The target is an HTH araC/xylS-type domain-containing protein from Phyllobacteriaceae.

Target sequence: MRLKGDGLLKRIFATIRRRDPPASDRAREVMTRHIFDLTALVLDGFARGGGKRKDKGIAAARLKLIKQDILERLHDPGLHIDAVARRQGVTPRYIQRLFESEGTTFSDFVRGSRLDLAYRLLHERDLVSTTIATIAYDAGFSDISSFNRAFRRRFELTPSEVRARLLAG

Starting nanobody, numbered sequentially along the chain: QVQLVETGGGLVQPGGSLKLSCAASGSISSFHFVGWYRQAPGKQRELVATMLQSGSTYSEDSVKGRFTISRDNAKNTVYLQMNSLKPEDTAVYYCNARRVNDRRVDYWGQGTQVTVSS

All structures and binding effects here are computed estimates that await experimental confirmation.

## Trial 1

Q: Which way does predicted binding move with binder edits His32 to Asn and Asn101 to Ser?

A: Sharply downward. In the starting design, His32 in CDR1 rests against target Leu117, and the backbone of Asn101 in CDR3 hydrogen-bonds to target Arg120. The variant has no reliable pose, so neither edit can be singled out.

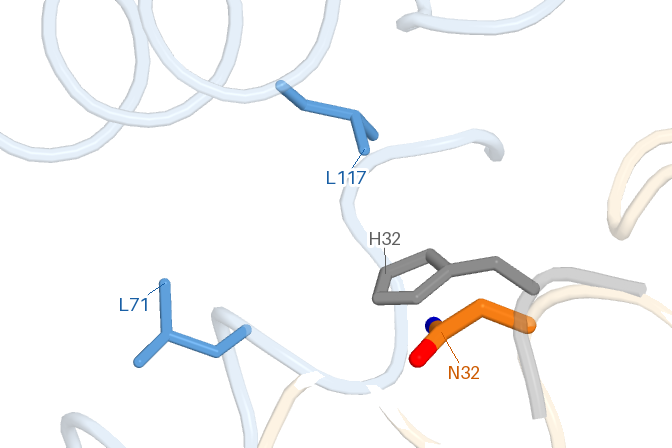
His32 to Asn on the earlier pose near target Leu71 and Leu117, with the old side chain gray, the new one orange and target residues blue. Here and below, any dashes link polar atoms that lie close in one sampled model; some don't hold up in repeat predictions, and the text doesn't count them.

## Trial 2

Q: How would a binder carrying Gln53 to Arg and Asn101 to Leu fare?

A: Likely on par with the starting design, which stays. In CDR2, Arg53 keeps glutamine's contacts with target His75 and the Glu72 backbone, adding hydrogen bonds to His75 and Asp138. Leu101 retains the backbone bond to target Arg120 and packs against Asp116 and Leu117. The pose shifts and contacts elsewhere are lost, perhaps cancelling these gains.

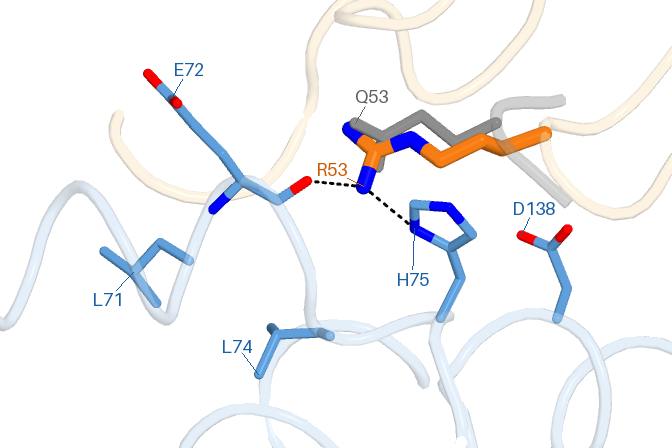
Gln53 to Arg with target Leu71, Glu72, Leu74, His75 and Asp138.

## Trial 3

Q: How do Ser54 to Tyr and Arg98 to Lys rate for predicted binding?

A: Very harmful, and both are dropped. Ser54 in CDR2 hydrogen-bonds to target Asp138, while Arg98 in CDR3 forms salt bridges with target Glu124 and Asp126. No dependable pose remains. Tyrosine may be too bulky, or lysine may fail to span both acids as arginine's broad tip does.

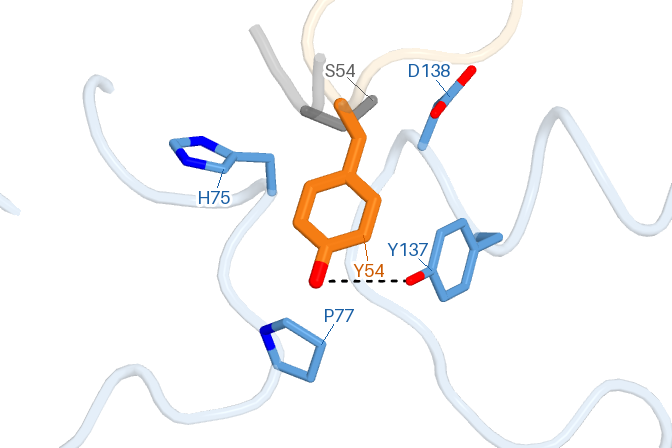
Ser54 to Tyr with target His75, Pro77, Tyr137 and Asp138.

## Trial 4

Q: Do Ser27 to Phe and Leu52 to Tyr weaken the predicted interaction?

A: Yes, greatly, so the starting design stays. Ser27 in CDR1 has no lasting target contact, whereas Leu52 in CDR2 sits against target Leu127 and Asp138. The variant cannot be placed with confidence, plausibly because an aromatic ring overfills leucine's space.

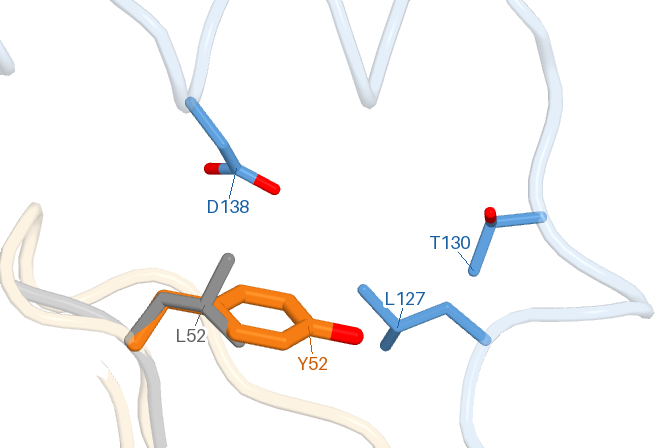
Leu52 to Tyr on the earlier pose near target Leu127, Thr130 and Asp138.

## Trial 5

Q: Would a variant with Phe33 to Leu and Val100 to Leu beat the best design so far?

A: Yes, by a wide predicted margin, and both edits carry forward. In CDR1, Leu33 keeps phenylalanine's contacts with target Glu124 and Leu127 but gives up Leu121. In CDR3, the longer Leu100 reaches that same Leu121 while preserving valine's contacts with Arg120 and Glu124. The pair may share this greasy patch more comfortably. As the pose shifts, target Asp138 also trades hydrogen bonds with binder Ser56 and Tyr58 for bonds to the backbone of binder residues 53 and 54.

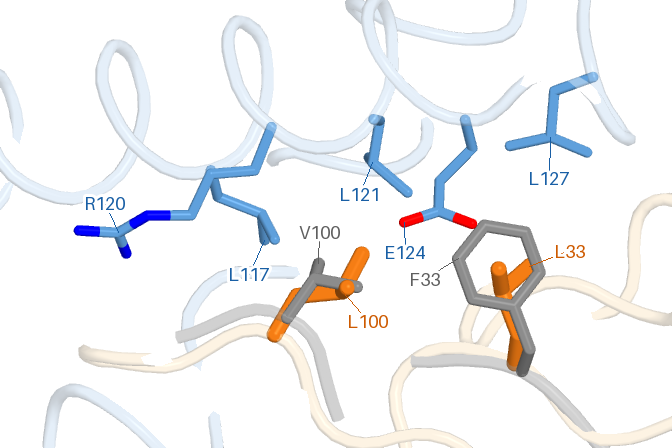
Val100 to Leu and Phe33 to Leu, with the old binder on the new pose, near target Leu117, Arg120, Leu121, Glu124 and Leu127.

## Trial 6

Q: Is the variant with Ser27 to Lys and Arg98 to Asn a poorer binder than the best design so far?

A: Yes, far poorer by prediction, and it is set aside. Short, neutral Asn98 loses arginine's salt bridges to target Glu124 and Asp126. Lys27 brings a positive charge near target Arg73, where serine made no regular contact. Both lost attraction and added repulsion could contribute.

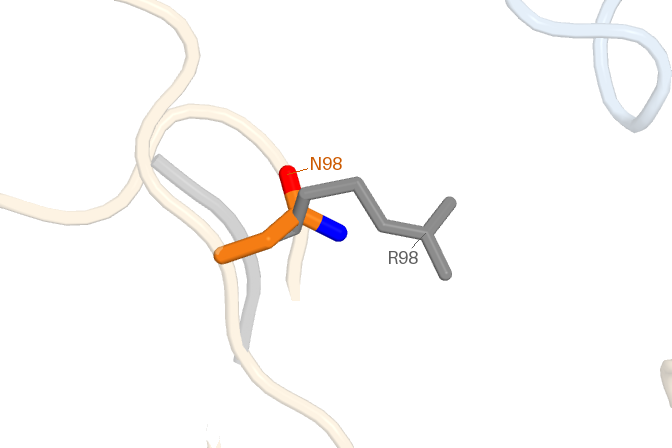
Arg98 to Asn, with the old binder on the new pose and no target residue near enough to draw.

## Trial 7

Q: Where does predicted binding go with Gly26 to Pro and Arg99 to Lys?

A: It stays about flat, and neither edit is kept. The pose moves, but neither position 26 in CDR1 nor 99 in CDR3 holds a steady target contact, before or after, which may explain the tolerance.

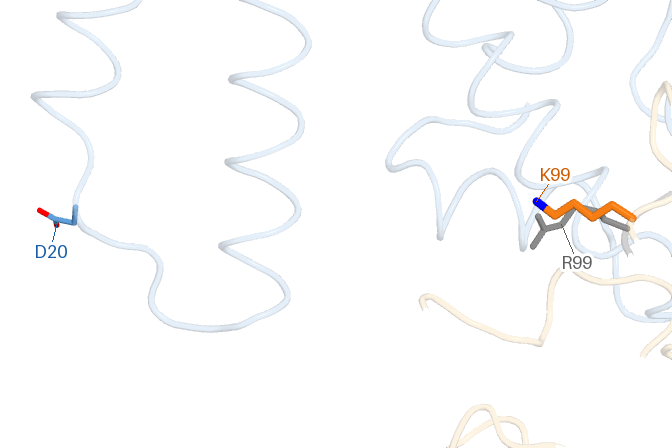
Arg99 to Lys with target Asp20.

## Trial 8

Q: With His32 to Asn and Ser54 to Ala, how would the binder compare with the best design so far?

A: Likely better, and both edits carry forward. Asn32 only grazes target Leu117, where histidine packed. Ala54 loses serine's side-chain hydrogen bond to target Asp138, but keeps the backbone bond and the packing on Tyr137 and Asp138, and adds His75. In the shifted pose, binder Ser30 meets target Glu72, and binder Asn101 hydrogen-bonds to the target Leu71 backbone.

A snug methyl group may suit this spot, though the credit cannot be divided. Asn32 also appeared in trial 1, so its effect evidently depends on the residues accompanying it.

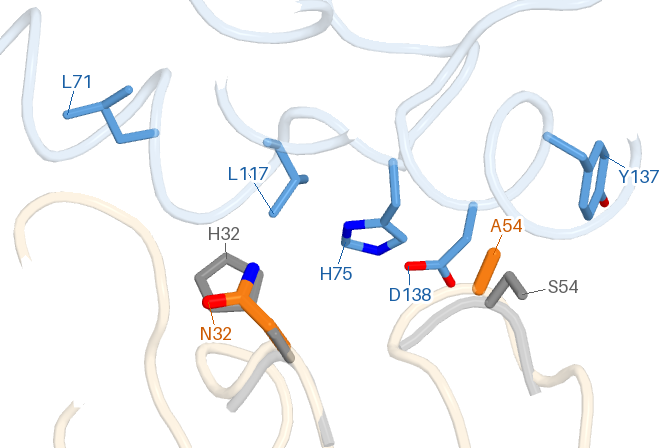
Ser54 to Ala and His32 to Asn with target Leu71, His75, Leu117, Tyr137 and Asp138.

## Trial 9

Q: What is the verdict on Asn32 to Gly and Thr50 to Ile?

A: Harmful to predicted binding, so both are discarded. Gly32 loses asparagine's faint touch on target Leu117, while Ile50 in CDR2 packs against target Leu127, which threonine only brushed. Despite some new packing, binder Gln53, Ala54 and Leu100 each lose a contact, with target Glu72, His75 and Arg120 respectively. Those losses may outweigh the gain.

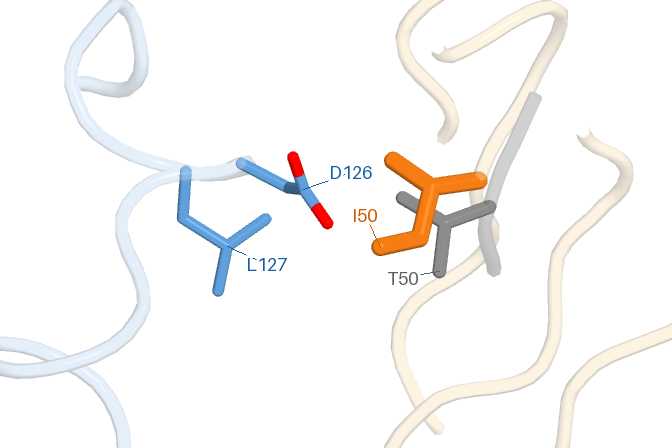
Thr50 to Ile with target Asp126 and Leu127.

## Trial 10

Q: Do Ser29 to Arg and Tyr58 to Ile loosen the interaction?

A: No, predicted binding is essentially unaffected, and the best design so far stays. In CDR2, Ile58 packs on target Leu127, where tyrosine lay against Ser129. In CDR1, Ser29 skimmed target Glu72 and His75, whereas Arg29 approaches the like-charged Arg73. Either the effects offset each other or both are small.

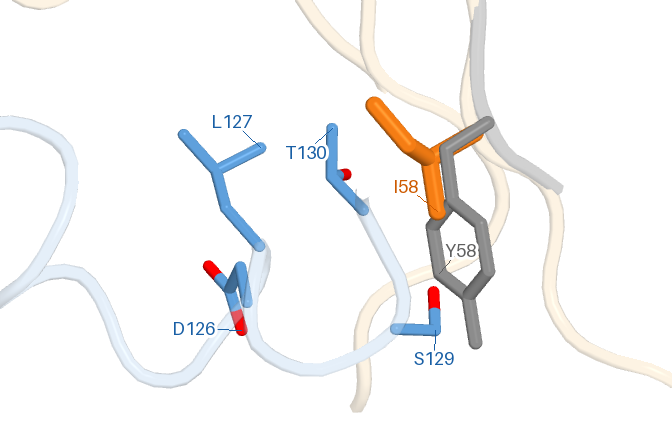
Tyr58 to Ile, with the old binder on the new pose, near target Asp126, Leu127, Ser129 and Thr130.

## Trial 11

Q: If built, would a variant with Leu52 to Phe and Ala54 to Thr outdo the best design so far?

A: No, it is predicted to fall far short and is dropped. Leu52 and Ala54 both nestle against target Asp138, and enlarging them together leaves no trustworthy pose. Crowding is a reasonable inference, consistent with the tyrosines tried at both positions.

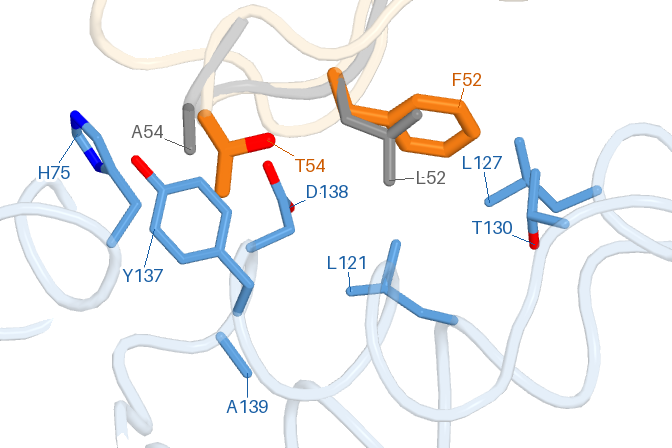
Ala54 to Thr and Leu52 to Phe on the earlier pose near target His75, Leu121, Leu127, Thr130, Tyr137, Asp138 and Ala139.

## Trial 12

Q: Do Ser56 to Glu and Leu100 to Tyr make a poorer binder?

A: Yes, much poorer in prediction, so neither is kept. Ser56 in CDR2 lightly touches target Thr134, and Leu100 fits among target Arg120, Leu121 and Glu124. The variant finds no convincing pose. Tyrosine may be too large, or glutamate unwelcome near the acidic target Asp138.

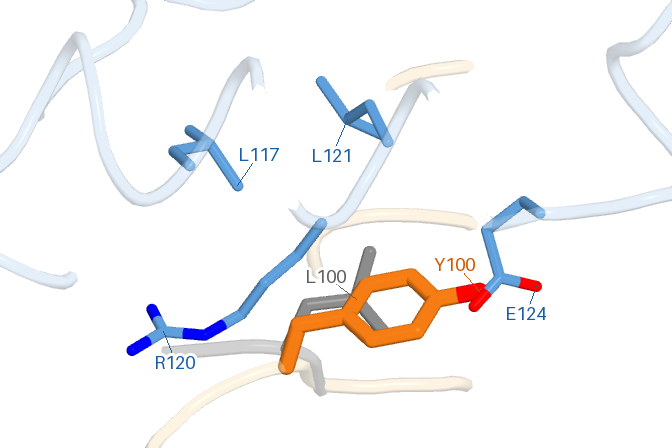
Leu100 to Tyr on the earlier pose near target Leu117, Arg120, Leu121 and Glu124.

## Trial 13

Q: In which direction do Thr50 to Pro and Leu100 to Ile move predicted binding?

A: Steeply downward, and both are dropped. Without a reliable pose, contacts cannot explain why. Thr50 hardly reaches target Leu127, but proline could distort its strand. Isoleucine branches closer to the backbone than leucine and might fit less well against target Leu121.

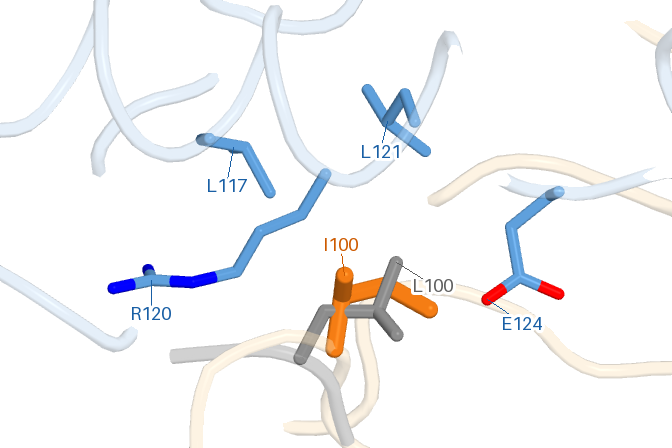
Leu100 to Ile on the earlier pose near target Leu117, Arg120, Leu121 and Glu124.

## Trial 14

Q: How would the binder fare with Ser56 to Thr and Asp102 to Ala?

A: Likely level with the best design so far, which stays. Threonine's extra methyl turns a light touch on target Thr134 into packing, while Ala102 in CDR3 grazes target Arg120 as aspartate did. Binder Asn101 loses its hydrogen bond to target Leu71, possibly offsetting the gain.

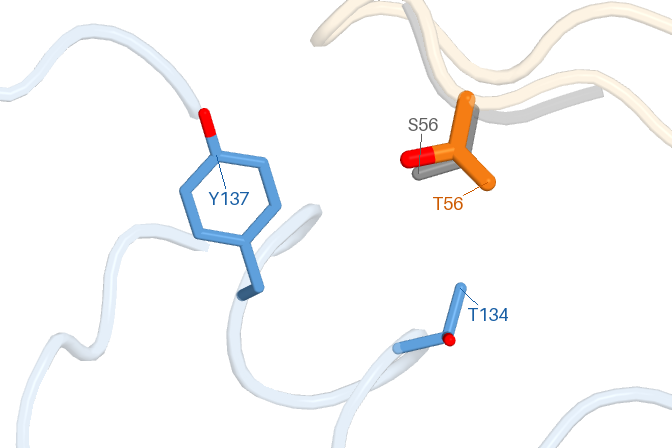
Ser56 to Thr with target Thr134 and Tyr137.

## Trial 15

Q: How should we rate Ser30 to Asn and Tyr58 to Asn?

A: Most likely neutral for binding, and neither is adopted. Asn30 in CDR1 rests on target Glu72 as serine did, and Asn58 replaces tyrosine's packing on target Ser129 with a hydrogen bond. A few contacts elsewhere slip as the pose shifts. With trial 10, this suggests position 58 needs no ring.

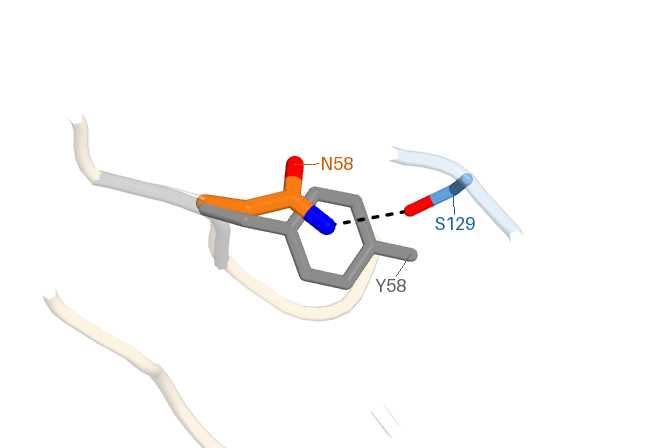
Tyr58 to Asn, with the old binder on the new pose, near target Ser129.

## Trial 16

Q: Is the interaction weakened by Ser29 to Glu and Gln53 to Tyr?

A: Yes, it is predicted to weaken, and both are dropped. Glu29 loses serine's slight contact with target Glu72 and His75. Tyr53 still bonds to target His75 and Asp138 but loses the hydrogen bond to the Glu72 backbone, and binder Ser30 also leaves Glu72. Loosening around that residue may be the cost.

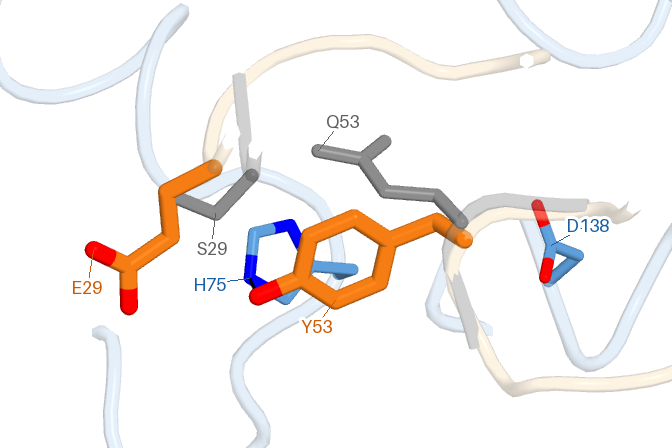
Gln53 to Tyr and Ser29 to Glu, with the old binder on the new pose, near target His75 and Asp138.

## What this target wants

The best design overall comes from trial 8 and carries His32 to Asn, Phe33 to Leu, Ser54 to Ala and Val100 to Leu. It has a confidently modelled interface and is predicted to bind far better than the start.

Final sequence: QVQLVETGGGLVQPGGSLKLSCAASGSISSFNLVGWYRQAPGKQRELVATMLQAGSTYSEDSVKGRFTISRDNAKNTVYLQMNSLKPEDTAVYYCNARRLNDRRVDYWGQGTQVTVSS

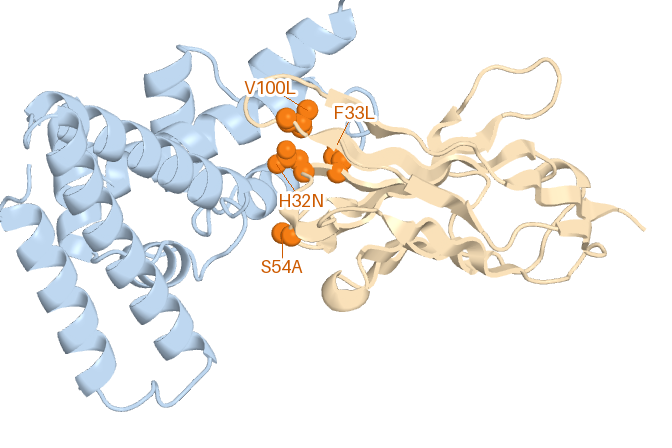
The final complex, target pale blue and binder pale orange, with side chains that differ from the start as orange spheres.

The predictions favor binder arginines at 98 and 104 facing target Glu124, with Arg98 also reaching Asp126 alongside framework Tyr37 and Leu47. They favor leucines at binder positions 33, 52 and 100 over the patch around target Leu121 and Leu127. Near target His75 and Asp138, they prefer a small residue at binder position 54 and a long hydrogen-bond donor, glutamine or arginine, at 53. The binder backbone contributes too, bonding to target Asp138 from 53 and 54 and to Arg120 from 100 and 101. Binder positions 30, 58, 99 and 102 appear more forgiving.

Because every edit came paired, the warnings are inferences. The predictions argue against replacing binder Arg98, putting aromatic rings at 52, 53, 54 or 100, and placing proline at 50.